# Mutating a helical minibinder against a Rap1a immunity protein domain

Target, a Rap1a immunity protein domain-containing protein from Phyllobacterium: MLSWLLPLARIMVSKDISRGGMGNEACLLVAAMVAASVLPARADGFYDGNKLLKLCRSKDFDERGVCTGYVVAAADAWASYRIVNGKPTCLRPSVTVGQVQDVVVKFLEDNPGNRDINASTIAIRALYLAFCKQD

Starting binder, 88 residues in four helices: PEAIVAEILKLVAKSPKGYRVFLDFVLAVVAAIKNAKDKEDLLNEVSKARQEAIRKADEVDDPNLDKEEFKRLMRQLTEAMTMEIIEA

Folding the sequences together gives this model.
Amino acid sequence: MLSWLLPLARIMVSKDISRGGMGNEACLLVAAMVAASVLPARADGFYDGNKLLKLCRSKDFDERGVCTGYVVAAADAWASYRIVNGKPTCLRPSVTVGQVQDVVVKFLEDNPGNRDINASTIAIRALYLAFCKQD
Amino acid sequence: PEAIVAEILKLVAKSPKGYRVFLDFVLAVVAAIKNAKDKEDLLNEVSKARQEAIRKADEVDDPNLDKEEFKRLMRQLTEAMTMEIIEA
């Protein structure tokens, strides 16, 4: 889990201690990381947690419908991902759309420091903690 | 996550203070991996580490650090780490 962090930490500590020059090995590693980054980053989502929470709290029926649709789509896409990877989907058949939405909204309300994160990641984290946590 | 890390390293390359902020984040998460009780605890510690990195980045007085891009990349990295922890 996060196995790439310890090697990264070792390289960064070595660089921080040195007088600012990199050795040949460190330069090659940095160049390889830069080369790997030539592809565009696609991590930005369409909605962050602030936008999703606003939709979920809206008096406008259409905006509340967007909230429900977003949360259900995130849950379903995540469940499909888990199935493809041979993992149990955590939402038992008895879990309702209302329960899913309520869990996500409560998490957003309780965690204002996380609202600037991609809304789908927040939704998945909330659902994981509510329905998948067995350890 | 390698691509996101590479972009962050490029961003902080000309800012020693920015480099230190990112290093502190990495070390905090490494410590959290060693000490966390469960995935929930680790997820909370990663979120704390990001929030602290954002706070420190705002305090950096260095025109060579693009603070808004740093925050964007940290958000992306945390999103990837969150999914990696959940799916581990």
């Amino acid at each position: 889990m996060l196995s790439w962090l310890l090697p990264l930490a070792r390289i960064m500590v070595s660089k921080d201690i040195s007088r600012g020059g990199m050795g040949n090995e460190a330069c090659l590693l940095v160049a390889a990381m830069v080369a790997a980054s030539v592809l565009p980053a696609r991590a930005d989502g369409f909605y962050d947690g602030n936008k999703l929470l606003k939709l979920c709290r809206s008096k406008d029926f259409d905006e509340r419908g967007v909230c429900t649709g977003y949360v259900v789509a995130a849950a379903d896409a995540w469940a499909s991902y888990r199935i493809v990877n041979g993992k149990p989907t955590c939402l038992r058949p008895s879990v309702t759309v209302g329960q899913v939405q309520d869990v996500v909204v409560k998490f957003l309300e309780d965690n204002p420091g996380n609202r600037d994160i991609n809304a789908s990641t927040i939704a998945i984290r909330a659902l994981y903690l509510a329905f998948c946590k067995q350890d | 996550p390698e691509a996101i890390v590479a972009e962050i390293l490029k961003l902080v390359a000309k800012s020693p203070k920015g480099y230190r902020v990112f290093l502190d984040f990495v070390l905090a998460v490494v410590a959290a991996i060693k000490n966390a009780k469960d995935k929930e605890d680790l997820l909370n510690e990663v979120s704390k580490a990001r929030q602290e990195a954002i706070r420190k980045a705002d305090e950096v007085d260095d025109p060579n650090l693009d603070k808004e891009e740093f925050k964007r990349l940290m958000r992306q990295l945390t999103e990837a780490m969150t999914m990696e922890i959940i799916e581990a």

In the starting model, the binder covered two main regions of the target. One was the largely hydrophobic N-terminal stretch, including Met1, Leu2, Trp4, Leu8 and Met12. The other, facing binder helices 3 and 4, ran from Gly113 to Lys133 and mixed charged and nonpolar side chains, with further contacts at target Asp44, Trp78, Tyr81, Arg82 and Lys87. All structures and changes in binding described here came from computation, not from measurement.

Each candidate was made from the running best and compared with it.

## Arg50 to Glu and Glu87 to Asp

With Arg50 to Glu and Glu87 to Asp, predicted affinity was far lower, and the model could not place the binder reliably. Binder Arg50 had formed a salt bridge with target Asp116, which a glutamate would probably repel. Binder Glu87 had reached target Trp78, Arg82 and Lys87, and aspartate is one carbon shorter. Either mutation could have been responsible.

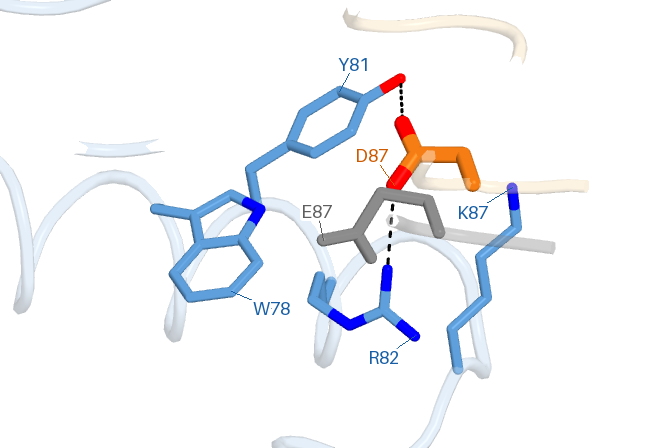
Glu87 to Asp, with the old side chain in gray, the new one in orange, and target Trp78, Tyr81, Arg82 and Lys87 in blue. Dashes in these pictures mark polar contacts in a single prediction; the text counts only contacts that most of the models share.

## Leu43 to Gln

Leu43 to Gln, in helix 3, underperformed in silico. The leucine had packed against target Arg125 and hydrogen-bonded to it through the backbone. Glutamine kept the packing but lost the bond. A nonpolar side chain may be a better partner for the hydrocarbon portion of that arginine.

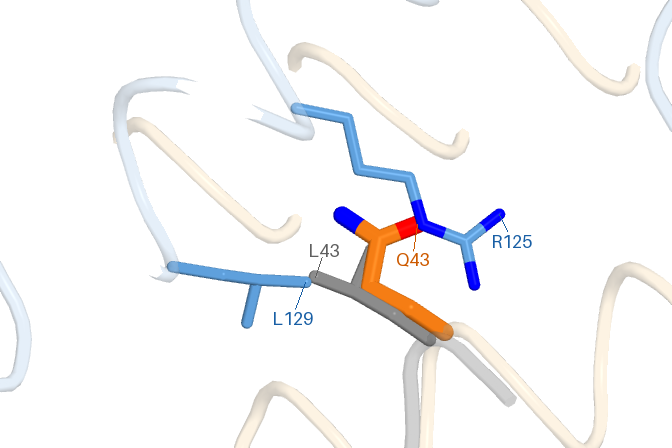
Leu43 to Gln beside target Arg125 and Leu129.

## Pro1 to Leu

Pro1 to Leu made the binder much less likely to bind, by the model. The N-terminal proline had rested on target Trp4, and proline rings often stack well on aromatics. No dependable pose emerged with leucine, and that one contact hardly explained so large an effect.

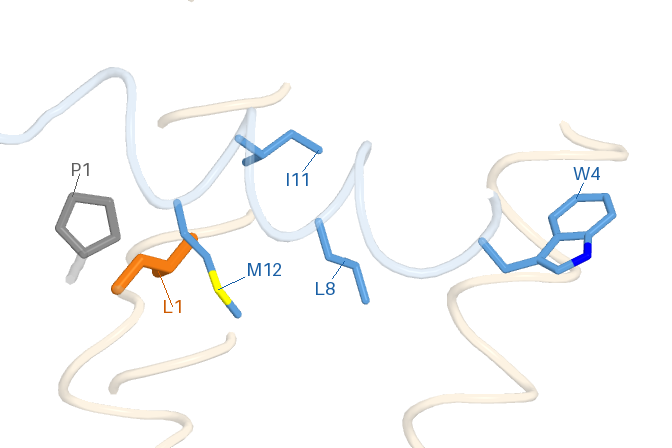
Pro1 to Leu near target Trp4, Leu8, Ile11 and Met12.

## Arg72 to Lys and Arg75 to Leu

Together, Arg72 to Lys and Arg75 to Leu were expected to reduce affinity sharply, and the placement of the binder became uncertain. In helix 4, Arg72 had paired with target Asp44, while Arg75 had lain against target Asp116 and Ile117. The mutations removed one positive charge and reshaped another beside these acidic residues, but their effects could not be separated.

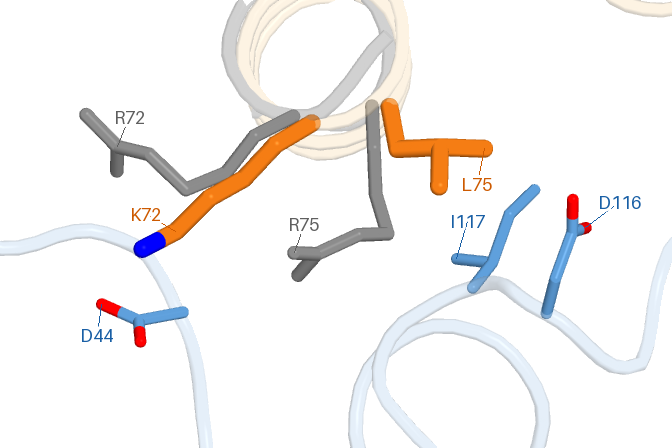
Arg72 to Lys and Arg75 to Leu, with target Asp44, Asp116 and Ile117.

## Gln76 to Leu

Predicted affinity was lower with Gln76 to Leu. This helix 4 residue gave up a hydrogen bond to target Asp44, which a leucine side chain cannot make, and packed on target Ala43 instead. Binder Tyr19 and Phe22 also lost contact with target Met12, so the cost may not have been purely local.

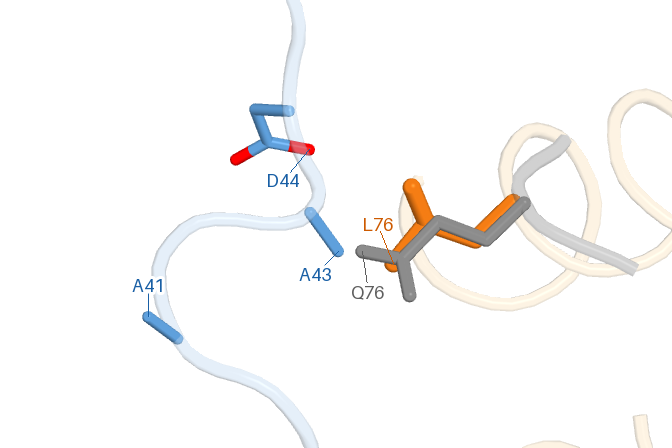
Gln76 to Leu among target Ala41, Ala43 and Asp44.

## Ser47 to Asp and Met81 to Ile

The candidate combining Ser47 to Asp and Met81 to Ile underperformed in silico. Binder Ser47 had hydrogen-bonded to target Arg125, whereas aspartate only grazed it and Asn114, despite its complementary charge. Binder Met81 had packed on target Leu2 and Trp4, but the shorter, branched isoleucine found no consistent partner. The pose also shifted, and neither mutation could be blamed individually.

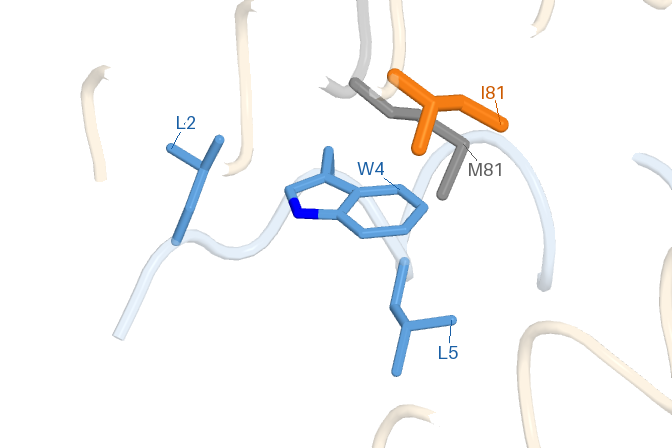
Met81 to Ile with target Leu2, Trp4 and Leu5.

## Gln51 to Asn

Gln51 to Asn was expected to reduce affinity. From helix 3, glutamine had packed against Gly113 in a target loop, while asparagine only just reached Gly113 and Asn114. The amide was preserved, so the lost length was the likely problem. New polar contacts from binder Arg75 and Glu79 did not compensate.

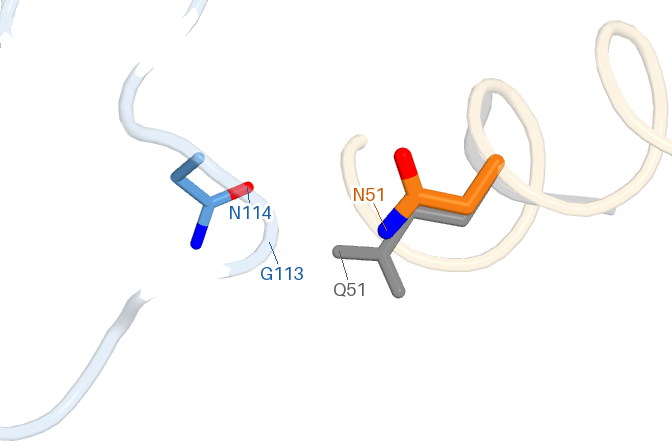
Gln51 to Asn opposite target Gly113 and Asn114.

## Val5 to Ile

By the model, Val5 to Ile left the binder less likely to bind. Valine in helix 1 had packed against target Trp4 and Leu8, but isoleucine merely brushed target Ile11. The pose moved, and binder Leu9 and Tyr19 came away from target Met12. Perhaps the original arrangement had no room for an extra carbon.

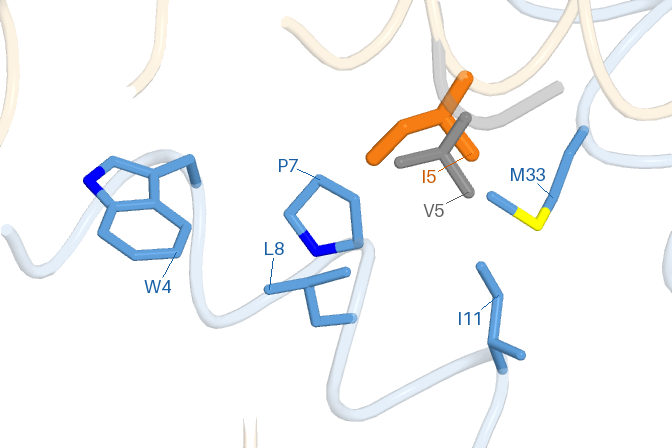
Val5 to Ile with target Trp4, Pro7, Leu8, Ile11 and Met33.

## Glu40 to Phe

Glu40 to Phe underperformed badly in silico and gave no trustworthy pose. This helix 3 glutamate had done two jobs, packing on target Leu129 and forming a salt bridge with target Lys133. Phenylalanine could plausibly supply the packing, but it was bulkier and had no charge to offer the lysine.

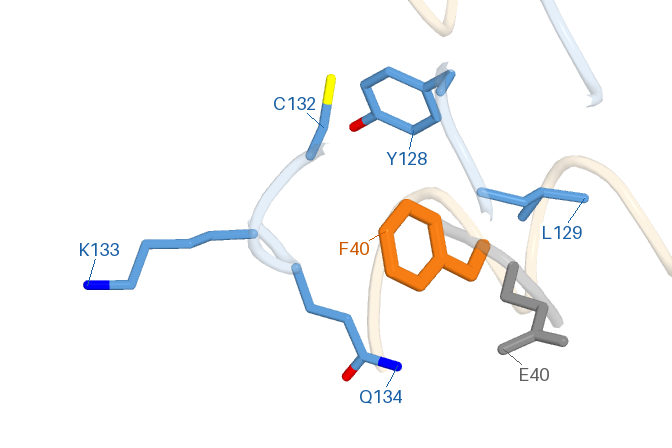
Glu40 to Phe near target Tyr128, Leu129, Cys132, Lys133 and Gln134.

## Ser47 to Tyr

Ser47 to Tyr was expected to enhance affinity, and this candidate became the running best. Serine had offered one hydrogen bond to target Arg125, whereas tyrosine packed across target Asn114, Ile117 and Arg125. Binder Arg50 and Gln51 turned from target Gly113 to Asn114, and binder Thr78 gained contact with Ile117. The broader packing apparently outweighed the hydrogen bonds to Arg125 lost by binder positions 44 and 47.

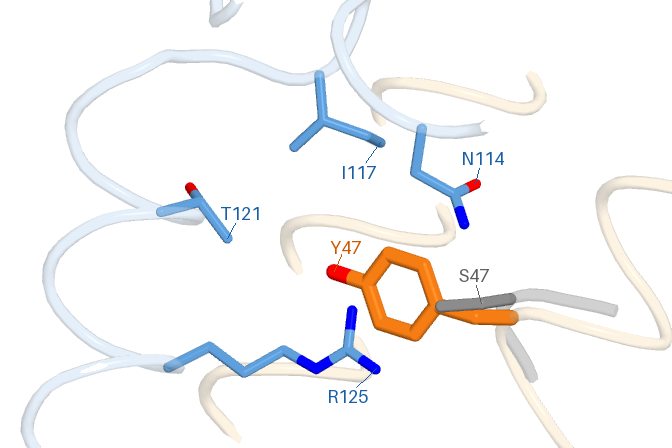
Ser47 to Tyr against target Asn114, Ile117, Thr121 and Arg125.

## Tyr47 to Phe

Tyr47 to Phe lowered predicted affinity. The ring still touched target Asn114 and Arg125 but no longer Ile117, and binder Arg50 and Gln51 lost their contacts with Asn114. Only the hydroxyl had been removed. It had made no identified hydrogen bond to the target, so it may have helped by adding reach or positioning the ring.

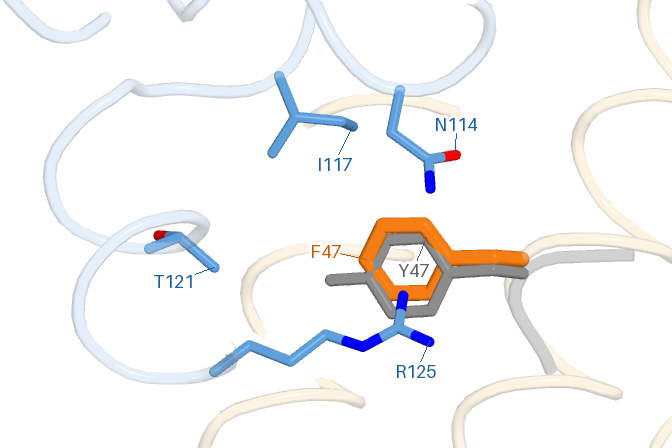
Tyr47 to Phe with target Asn114, Ile117, Thr121 and Arg125.

## Ile85 to Leu

Ile85 to Leu, near the end of helix 4, underperformed in silico. Both isomers packed on target Met1 and Leu2, so the contacts did not account for the difference.

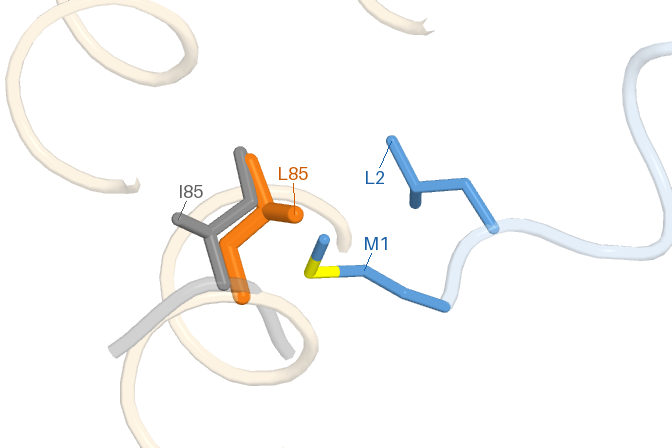
Ile85 to Leu beside target Met1 and Leu2.

## Tyr47 to Met and Arg50 to Trp

Binding was less likely, by the model, with Tyr47 to Met and Arg50 to Trp. Methionine reached target Asn114 and Ile117 but missed Arg125. Tryptophan lay against target Asp116 and Ile117, without the arginine's salt bridge to Asp116 or hydrogen bond to Asn114. Both positions lost interactions, so either could have contributed.

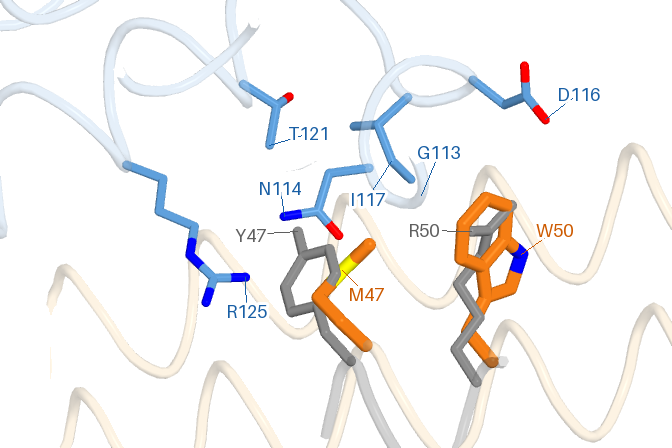
Tyr47 to Met and Arg50 to Trp, with target Gly113, Asn114, Asp116, Ile117, Thr121 and Arg125.

## Glu79 to Gln

Predicted affinity was higher with Glu79 to Gln, which joined Tyr47 in the running best. Like the glutamate, this helix 4 glutamine packed on target Ile117, Asn118 and Thr121 and hydrogen-bonded to the Asn118 backbone. Its own contacts therefore did not explain the gain. One possibility is that a neutral amide was easier to bury than a carboxylate with no salt-bridge partner on the target.

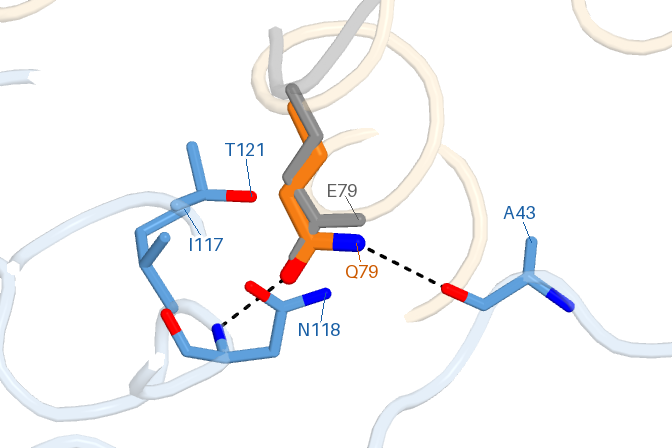
Glu79 to Gln among target Ala43, Ile117, Asn118 and Thr121.

## Ile86 to Met

Ile86 to Met was expected to reduce affinity substantially. The helix 4 isoleucine had packed on target Ile124, Arg125 and Tyr128, and methionine lost Arg125. Next door, binder Glu87 lost its salt bridge to target Lys87, and binder Lys39 came close to that same positive charge. The compact, branched side chain may have held this whole end of the interface in place.

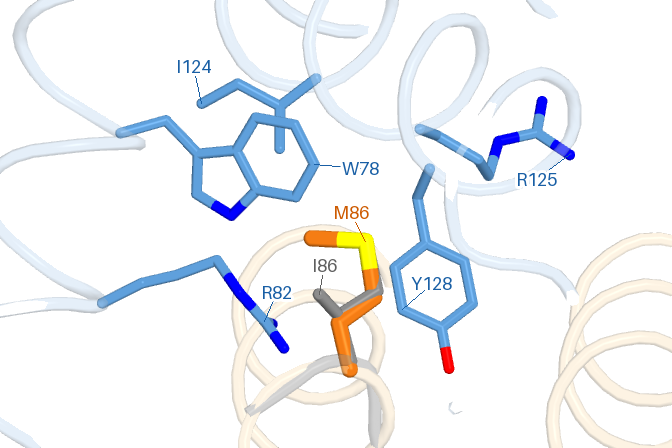
Ile86 to Met with target Trp78, Arg82, Ile124, Arg125 and Tyr128.

## Tyr47 to Asp

With Tyr47 to Asp, predicted affinity was much lower. Aspartate formed a salt bridge with target Arg125 and a hydrogen bond to target Asn114, but it gave up the ring's packing on both and on Ile117. Binder Arg50 also lost its bond to Asn114. Alongside the serine and phenylalanine results, this suggested that covering the patch mattered more than making polar bonds to it.

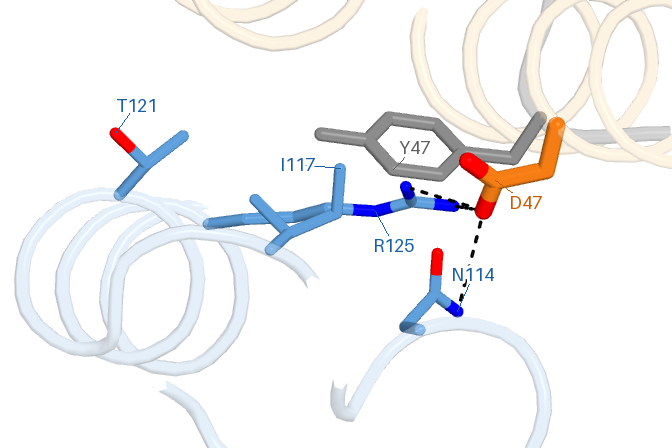
Tyr47 to Asp facing target Asn114, Ile117, Thr121 and Arg125.

## Ala3 to Pro and Met83 to Phe

Ala3 to Pro with Met83 to Phe outperformed the running best in silico, and both mutations were carried forward. Binder position 3 moved from target Leu39 to Met1 and Val38, and position 83 from target Ile124 to Tyr81. The pose shifted: binder Ile4 gained a backbone-to-backbone hydrogen bond with target Leu39 and packed on Leu39 and Pro40, while several earlier contacts with target Trp4, Leu8 and Met12 disappeared. Proline may have stiffened the binder's N-terminus, and phenylalanine may have suited an aromatic neighbor, but neither was tested alone.

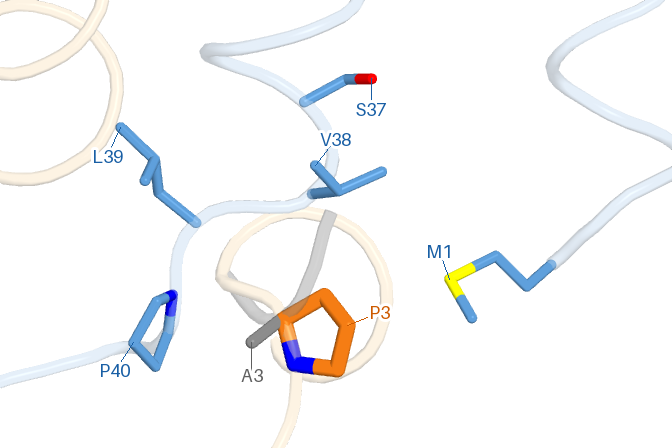
Ala3 to Pro, with the old binder laid onto the new pose, near target Met1, Ser37, Val38, Leu39 and Pro40.

## Glu84 to Ser

Glu84 to Ser left predicted affinity essentially unchanged and was not kept. In the shifted pose, this helix 4 glutamate packed on target Ala32 and Ala36, and serine retained only Ala32. With no salt bridge to the target at stake, the position seemed able to tolerate a smaller, neutral residue.

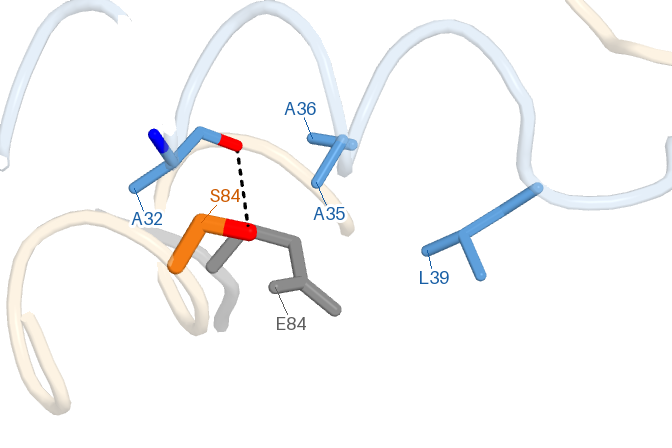
Glu84 to Ser near target Ala32, Ala35, Ala36 and Leu39.

## Arg75 to Leu

Arg75 to Leu alone made the binder far less likely to bind, by the model. Leucine preserved the packing on target Asp116 and Ile117 but lost the salt bridges that the arginine by then made to both Asp44 and Asp116. That pointed to the charge as the important feature. It also fitted the earlier double mutation containing Leu75, although that candidate had a different background.

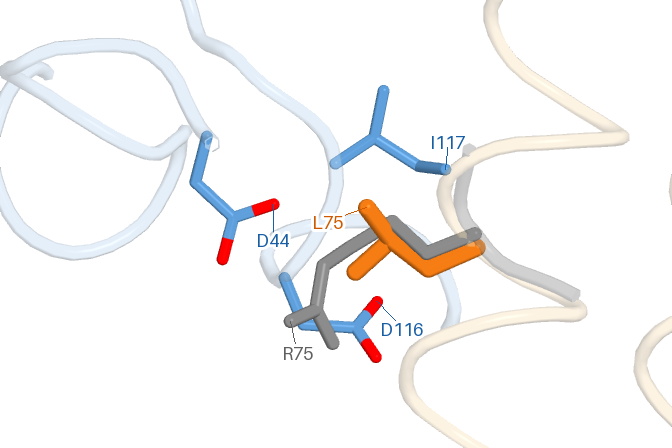
Arg75 to Leu with target Asp44, Asp116 and Ile117.

## The overall best design

The best design carried Ala3 to Pro, Ser47 to Tyr, Glu79 to Gln and Met83 to Phe. Its predicted affinity was far higher than that of the starting binder, and its interface was modelled with confidence.

Final sequence: PEPIVAEILKLVAKSPKGYRVFLDFVLAVVAAIKNAKDKEDLLNEVYKARQEAIRKADEVDDPNLDKEEFKRLMRQLTQAMTFEIIEA

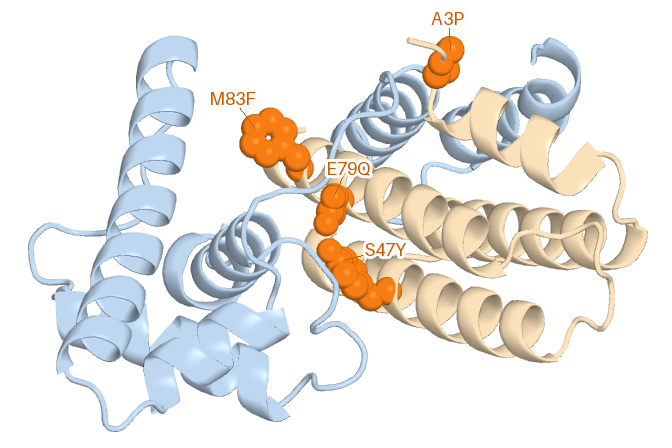
The final complex, with the target in pale blue, the binder in pale orange, and side chains that differ from the start as orange spheres.

## What the predictions favored against this target

Binder helices 3 and 4 carried most of the interface. Around target Asn114, Ile117 and Arg125, the predictions favored tyrosine at binder position 47 over serine, phenylalanine or aspartate. Nearby, they preferred leucine at 43, the reach of glutamine at 51, and neutral glutamine over glutamate at 79. Isoleucine suited position 86, against target Ile124, Arg125 and Tyr128.

Complementary charges surrounded this packing. The clearest case was binder Arg75 between target Asp44 and Asp116, followed by binder Glu40 opposite target Lys133. Binder Arg50 paired with target Asp116, and binder Glu87 with target Arg82 and Lys87, although those two were only mutated in combinations. Pro3 and Phe83 were favored as a pair, in a pose that laid the binder's N-terminus along target Leu39 to Ala41. Contacts with the target's N-terminal stretch changed with the pose and were a less dependable guide.

The predictions argued against replacing salt-bridging or hydrogen-bonding residues at binder positions 40, 75 and 76 with hydrophobic ones, and against trading the packing of Tyr47 for a charge pair. Even conservative mutations at positions 5, 51, 85 and 86 lowered predicted affinity, so the favored side chains had to match the target in length and shape as well as in chemistry.